An antibody Fv against a tail assembly chaperone

The target was a tail assembly chaperone from Alphaproteobacteria, or possibly one domain of it: MADRTFTITKDGDEIPVIYTDDVLSEFRENKVALVDAEIETLRDRLFDRDDPPADAPRGADTRLGIVGPLIMEALDEGKETVVAQCVLWLAARHPEITGLEIFFGQFRYVSTAGADGASSMVH

The starting design was an antibody Fv with heavy and light variable domains: VH: EVQLVESGGGLVQPGGSLRLSCAASGFTLSSYNIHWVRQAPGKGLEWVASIRPSSGSTSYADSVKGRFTISADTSKNTAYLQMNSLRAEDTAVYYCARSAQIFVKPGGNPAGGRIDYWGQGTLVTVSS VL: DIQMTQSPSSLSASVGDRVTITCRASQSIGNDLAWYQQKPGKAPKLLIYSGSSLQSGVPSRFSGSRSGTDFTLTISSLQPEDFATYYCQQYYSTLYTFGQGTKVEIK

The predicted pose of the binder on its target:
Amino acid sequence: MADRTFTITKDGDEIPVIYTDDVLSEFRENKVALVDAEIETLRDRLFDRDDPPADAPRGADTRLGIVGPLIMEALDEGKETVVAQCVLWLAARHPEITGLEIFFGQFRYVSTAGADGASSMVH
Amino acid sequence: EVQLVESGGGLVQPGGSLRLSCAASGFTLSSYNIHWVRQAPGKGLEWVASIRPSSGSTSYADSVKGRFTISADTSKNTAYLQMNSLRAEDTAVYYCARSAQIFVKPGGNPAGGRIDYWGQGTLVTVSS
Amino acid sequence: DIQMTQSPSSLSASVGDRVTITCRASQSIGNDLAWYQQKPGKAPKLLIYSGSSLQSGVPSRFSGSRSGTDFTLTISSLQPEDFATYYCQQYYSTLYTFGQGTKVEIK
Repeated sequence: MADRTFTITKDGDEIPVIYTDDVLSEFRENKVALVDAEIETLRDRLFDRDDPPADAPRGADTRLGIVGPLIMEALDEGKETVVAQCVLWLAARHPEITGLEIFFGQFRYVSTAGADGASSMVH
Repeated sequence: EVQLVESGGGLVQPGGSLRLSCAASGFTLSSYNIHWVRQAPGKGLEWVASIRPSSGSTSYADSVKGRFTISADTSKNTAYLQMNSLRAEDTAVYYCARSAQIFVKPGGNPAGGRIDYWGQGTLVTVSS
Repeated sequence: DIQMTQSPSSLSASVGDRVTITCRASQSIGNDLAWYQQKPGKAPKLLIYSGSSLQSGVPSRFSGSRSGTDFTLTISSLQPEDFATYYCQQYYSTLYTFGQGTKVEIK
């Protein structure tokens, strides 16, 4: 099994998150729907359906505006399990996203398409 | 480029103490786990200790528990191995090595990880 | 502790030979196994990770495989620069363990 890498860059420092296809497949089968529900609950609590997260492109998955900040908070708090779960969720639901850039309390997704409409959030 | 540079090796008597340093450059220490691995002359590799600098979590081989302490100073980008109550069998080249901080196991939990980079080592000789 | 039993302890081979080194884990470790190459007076170098994945920059003549708890490193056509000692290492546990090493000598 080859490793996959999701690269988080925080203020210029790289933090690789490494997993295998088997780990991702197990997550898809057993956990992705539970994590969907948790993200969607948080989104609905924090944002009105008619007032989506800032900088979300039209047609973009509004859950992306929740997951980025969750990763940022988890890294600051040393909650590596939360980081791992969020990265697996991104790999499962948005395989074109290969990384996350974090700078000055903001974030931006990195994708293979370069024009997928991934967005950043300002605090 | 990634570098790990060990220092502090030397000759010490049995029962003595020595502190090794591992200076990291080309990466941020808190983004990786740091390991000490030793090799006695003519022998194989033996893992000694590990630290996750972000949390301070440590682990040790049974052969060194209670005698060796691994630590890190993220402000100096440096890891250390404090070696006390040294014995002749501790004579070895001591390598510093790193692994990715977040290596995801089945079930989605972080775990250890493969060592992707090694320093060049520092020799510790414990002899009368 | 997870014990890694490596064989043979040494071998001699000619340039161009196919060389096989085996490593057995004392319990299931999944694919959490790495192979390292160490040349005299040098630090170890990662060759194979996850049992079969080639590290960047490693020649394709190196390959790894797994059957249960048995892992194999293969050099398909031995080259003069492959004279070295090879170690397997499990990273399934945070208590890392290495095989005892296999010295490969070129005739």

The site comprised the target's N-terminal residues M1 to D3, a strand running from D13 to Y19, and helical residues that included V23, E26, K31 and a stretch from E80 to L88. It offered the binder acidic groups, hydrophobic side chains and an open strand edge. Every structure and every effect on binding described here came from a predictive model, and none from a laboratory test. Residues are numbered sequentially along each chain, not by an antibody numbering scheme.

In the starting model, CDR-H3 lay along the target strand, where heavy I102 and V104 made backbone hydrogen bonds with target I18. Heavy A100, I102, F103, V104 and P106 packed against a surface formed by target V17, I18, Y19, V23, V83 and A84. Around this core, heavy R52 formed a salt bridge with target E80 and heavy R114 formed one with target D3, while CDR-H1 met target D13 and P16. The light chain contributed Y49 and S50, both at target D3. Each mutant was made from the best design so far, called the incumbent, and compared with it.

Mutant 1. When heavy S31R + heavy G107N was assessed, the binder was predicted to underperform the incumbent. Heavy S31, in CDR-H1, had only grazed target E14 and I15, whereas the backbone of heavy G107, in CDR-H3, had hydrogen-bonded to target E26. The mutant could not be placed on the target with confidence, so its contacts were unknown. Arginine might seem a natural partner for the nearby acids, but it is bulky, and replacing a glycine can distort a loop. Either substitution could have been responsible, and neither was kept.

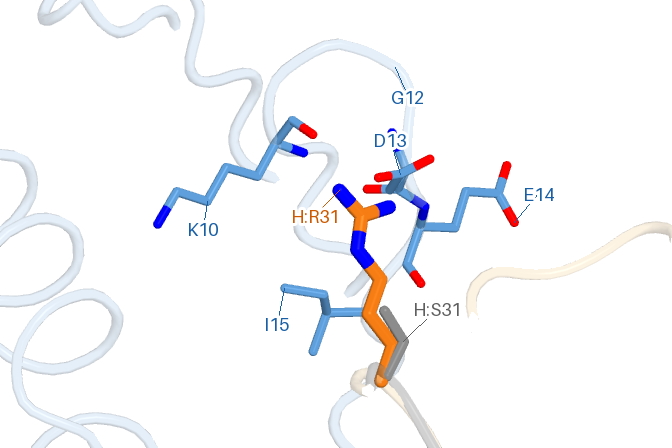
Heavy S31R near target D13, E14 and I15, with the mutant laid onto the earlier design's pose; in the close-ups the old side chain is gray, the new one orange and the target's residues blue. Throughout, dashed lines are the polar contacts of just the one model drawn; the discussion ignores those that don't recur across predictions.

Mutant 2. The combination heavy R52S + heavy R114H behaved in the model as a compromised binder. Heavy R52, in CDR-H2, had packed against target E80 and paired with its charge, and heavy R114, in CDR-H3, had paired with target D3. No reliable pose emerged for the mutant. Serine is short and neutral, and histidine is mostly uncharged at neutral pH, so both salt bridges were probably forfeited, although their separate costs could not be told apart. The starting design remained the incumbent.

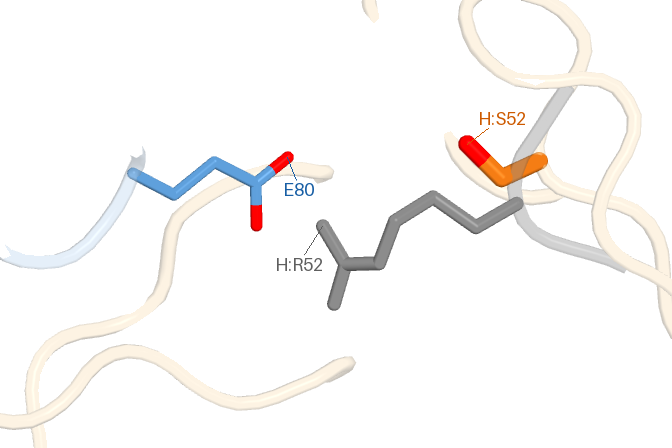
Heavy R52S beside target E80.

Mutant 3. According to the prediction, heavy R52K + heavy P110I boosted binding by a large margin. Lysine at heavy 52 preserved the salt bridge with target E80 without the packing that arginine had added. In CDR-H3, heavy P110 had rested on target E80 and T81, and isoleucine held only the contact with E80. Heavy I102 also lost its packing against target V83. These contacts did not account for the gain. Removing the proline may have let the loop settle more comfortably while lysine supplied the charge, but neither substitution was tested alone. Both were carried forward in the new incumbent.

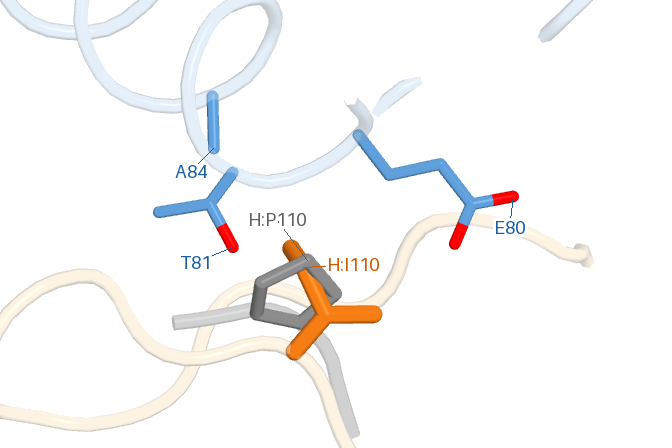
Heavy P110I with target E80, T81 and A84.

Mutant 4. With heavy Q101I, the binder was predicted to fall far short of the incumbent. This CDR-H3 glutamine had hydrogen-bonded to target E80 in the starting design, but by now only brushed it. The isoleucine mutant yielded no trustworthy pose. So faint a contact hardly explained so large a loss; possibly this version of the loop accommodated a β-branched residue poorly. The substitution was discarded.

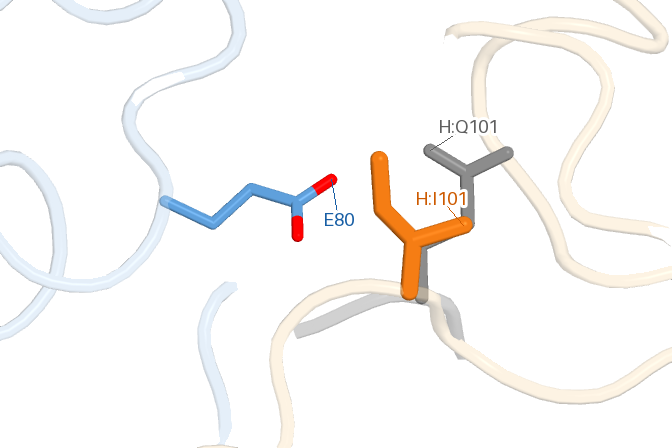
Heavy Q101I next to target E80.

Mutant 5. Heavy A111G behaved computationally as an improved binder. Neither alanine nor glycine at this CDR-H3 position made lasting contact with the target. Nearby, however, heavy Q101 regained its hydrogen bond to target E80, and heavy I110 came to pack against target T81. Glycine admits backbone angles that alanine disfavors, which may have helped these residues approach the helix. The mutant became the incumbent.

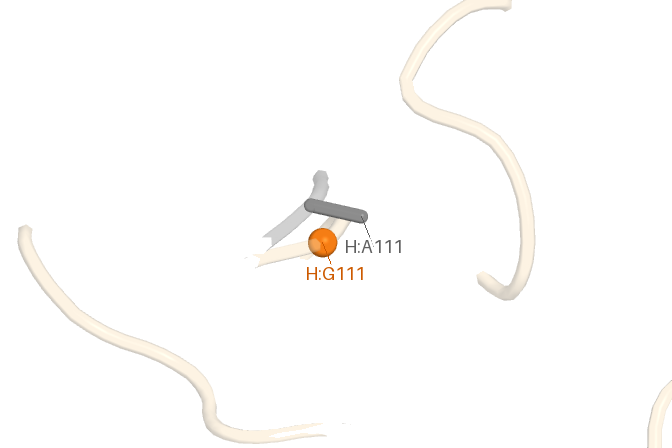
Heavy A111G, with no target residue close enough to be drawn.

Mutant 6. In the calculations, heavy G108S + heavy R114L appeared to compromise binding. Heavy G108, in CDR-H3, had lightly touched target T81 and A84, and serine there packed against target Q85. Leucine at heavy 114, having no charge to offer target D3, lost the salt bridge and found no steady partner. The hydrogen bonds from heavy T28 to target D13 and from heavy Q101 to target E80 also disappeared. The missing ion pair was a plausible cause, though the serine could not be cleared. Neither substitution was retained.

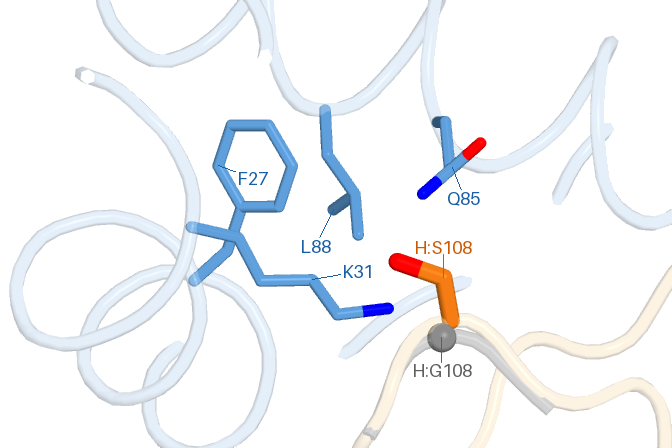
Heavy G108S among target F27, K31, Q85 and L88.

Mutant 7. On assessment of heavy G112N + light N31D, the binder was predicted to outperform the incumbent. Heavy 112, in CDR-H3, had no steady contact with the target before or after. Light N31, in CDR-L1, had skimmed target M1 and D22, whereas the aspartate made no persistent contact. Heavy Q101 again lost its hydrogen bond to target E80, which suggested that this bond was dispensable. The contacts left the improvement unexplained, and an effect on loop conformation was only a possibility. The pair was carried forward together.

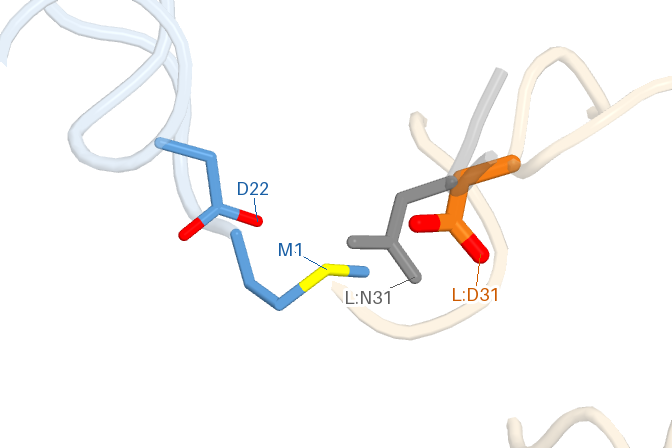
Light N31D with target M1 and D22.

Mutant 8. Light L95T was modelled as a binder equivalent to the incumbent. This CDR-L3 position did not engage the target as either leucine or threonine. Exchanging a hydrophobic side chain for a smaller, polar one presumably mattered little away from the interface. The incumbent was unchanged.

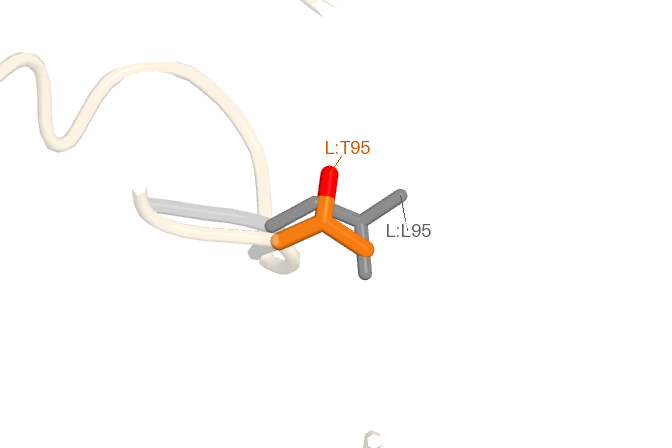
Light L95T, with no target residue near enough to be shown.

Mutant 9. By prediction, heavy Q101I + light Y96R appeared to be neutral. Isoleucine at heavy 101 grazed target E80 just as glutamine had, and light 96, in CDR-L3, made no steady contact as tyrosine or as arginine. The added positive charge thus found no acidic partner on the target. The contrast with mutant 4 suggested that the cost of heavy Q101I depended on the surrounding sequence, which now differed at heavy 111 and 112 and light 31 and 96. Neither substitution was adopted.

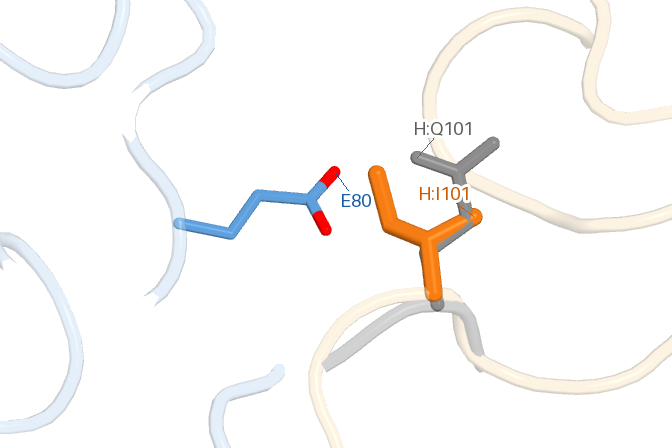
Heavy Q101I and target E80.

Mutant 10. When heavy S31N was assessed, the binder was expected to perform like the incumbent. Serine had made only glancing contact with target E14 and I15, and the longer asparagine packed against I15. A polar amide probably gained little from resting on a hydrophobic side chain at the rim of the site. Serine was kept.

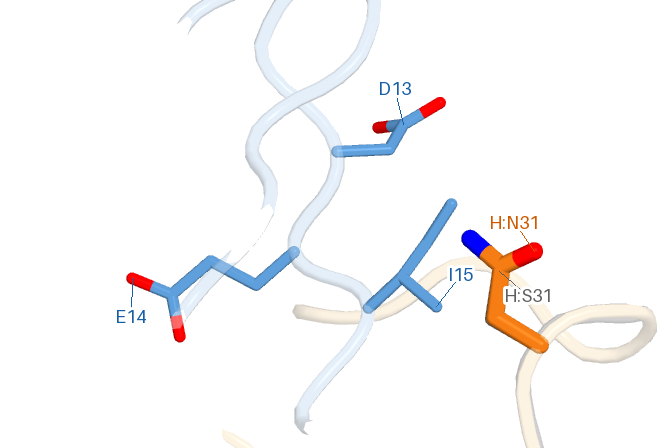
Heavy S31N alongside target D13, E14 and I15.

Mutant 11. Heavy Y32P behaved in the model as a severely compromised binder. The CDR-H1 tyrosine had packed against target P16, a favorable pairing of an aromatic ring with a proline ring, and its replacement made no lasting contact. Heavy I102 gained packing against target I15 and V83 and a backbone hydrogen bond with target P16. Meanwhile, heavy T28 stopped packing against target D13, and the salt bridge from heavy R114 to target D3 broke. Loss of the aromatic ring, together with proline's constraint on the backbone, probably shifted the binder in a way that the new contacts could not repay. The incumbent stood.

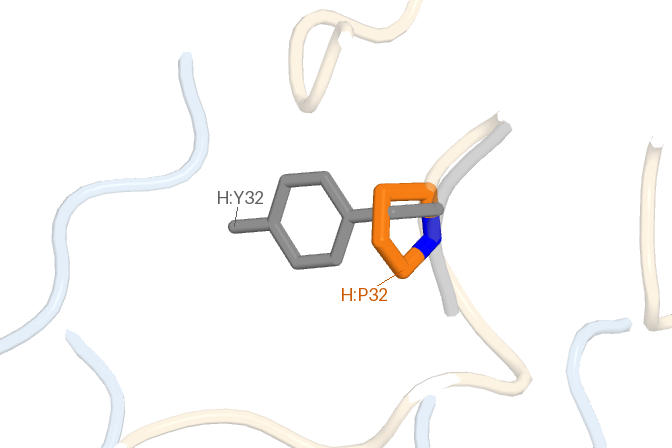
Heavy Y32P, with the old binder laid onto the new pose and no target residue close enough to be drawn.

Mutant 12. As computed, heavy L29I + heavy Q101I left binding about the same. Heavy 29, in CDR-H1, had no steady target contact as either isomer, and heavy 101 remained at the fringe of target E80. Isoleucine at heavy 101 had now been tolerated beside a different partner, pointing to the incumbent's altered background as the likelier reason for the tolerance. The pair was not taken up.

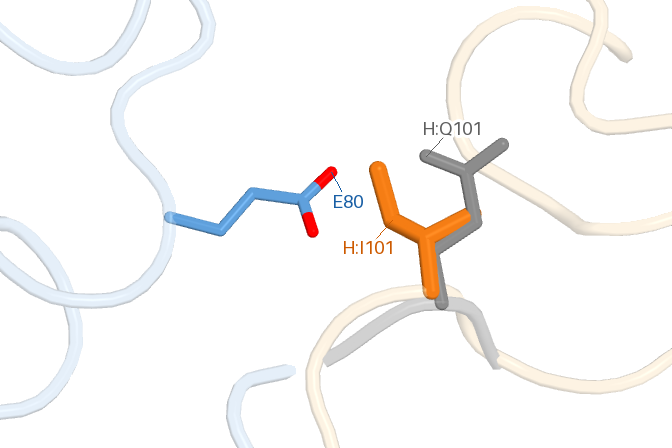
Heavy Q101I in the vicinity of target E80.

Mutant 13. With heavy Q101I + heavy N109T, the binder was predicted to match the incumbent. Heavy 101 still scarcely reached target E80, and heavy 109, in CDR-H3, did not hold the target as asparagine or as threonine. Both positions lay in the main binding loop, yet neither side chain seemed to bear much of the interaction in this background. The incumbent was retained.

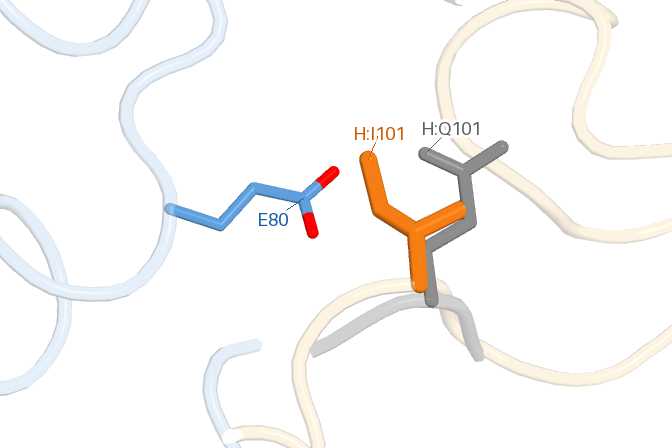
Heavy Q101I close to target E80.

Mutant 14. Heavy R114K was modelled as a weaker binder than the incumbent. Lysine maintained the salt bridge with target D3, so charge alone did not explain the difference. Arginine reaches farther, and its flat guanidinium group can donate paired hydrogen bonds to a carboxylate, which may have suited this site better. The same exchange had formed part of a predicted gain at heavy 52, a reminder that each salt bridge has its own geometry. Arginine stayed.

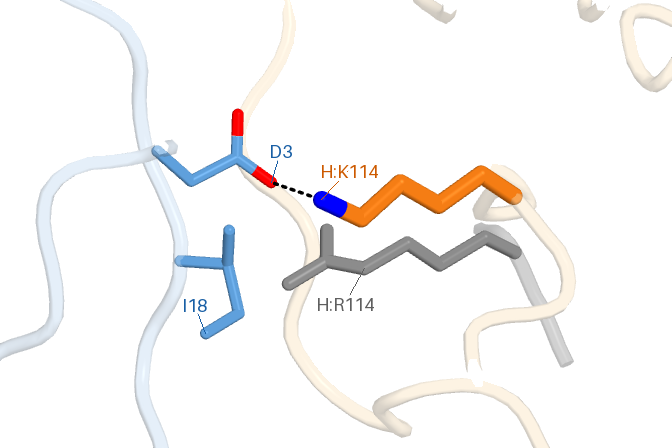
Heavy R114K with target D3 and I18.

Mutant 15. In the prediction, heavy R114G appeared to compromise binding severely. Glycine abolished the salt bridge with target D3 and made no steady contact of its own. Light Y49, a framework residue, gained a hydrogen bond to D3, but this neutral partner was apparently a poor replacement for the charge. The loss of the whole side chain may also have loosened the base of CDR-H3. The substitution was rejected.

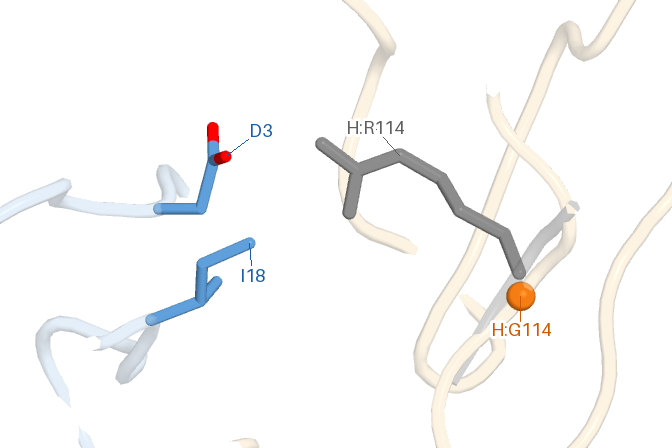
Heavy R114G with target D3 and I18.

The best design overall was mutant 7, which carried heavy R52K + heavy P110I + heavy A111G + heavy G112N + light N31D. It was predicted to bind far better than the starting design, and its interface was modelled with confidence.

Its sequence was: VH: EVQLVESGGGLVQPGGSLRLSCAASGFTLSSYNIHWVRQAPGKGLEWVASIKPSSGSTSYADSVKGRFTISADTSKNTAYLQMNSLRAEDTAVYYCARSAQIFVKPGGNIGNGRIDYWGQGTLVTVSS VL: DIQMTQSPSSLSASVGDRVTITCRASQSIGDDLAWYQQKPGKAPKLLIYSGSSLQSGVPSRFSGSRSGTDFTLTISSLQPEDFATYYCQQYYSTLYTFGQGTKVEIK

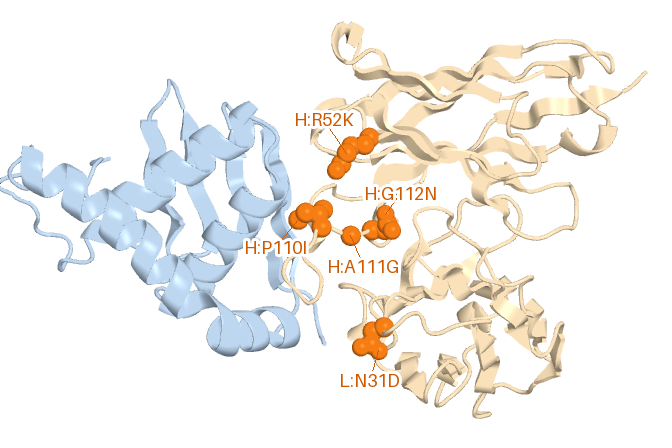
The whole final complex, with the target pale blue, the binder pale orange and the side chains that differ from the start as orange spheres.

For this target, the predictions favored a hydrophobic CDR-H3 laid along the strand and flanked by positive charges. Heavy I102 and V104 paired with the backbone of target I18 and, with heavy F103 and P106, covered target V17, I18, Y19, V23 and A84. These binder residues were never varied, so their importance was inferred from the structures. Target D3 was best served by arginine at heavy 114, and target E80 by a basic residue at heavy 52, where lysine was favored in company with isoleucine at heavy 110 packing on target E80 and T81. Heavy Y32 supplied an aromatic face for target P16. The edges were held by hydrogen bonds from heavy T28 to target D13, from the backbone of heavy G107 to target E26 and K31, and from light S53 to the backbone of target M1.

The predictions also favored glycine at heavy 111 and the pairing of asparagine at heavy 112 with aspartate at light 31, although none of these held the target directly. They argued against replacing heavy R114, even with lysine, and against proline at heavy 32. With less certainty, they discouraged removing the charge at heavy 52 or combining arginine at heavy 31 with loss of the glycine at heavy 107. Isoleucine at heavy 101 brought no predicted benefit and was costly in one background, and added contacts at the rim did not by themselves make a better design.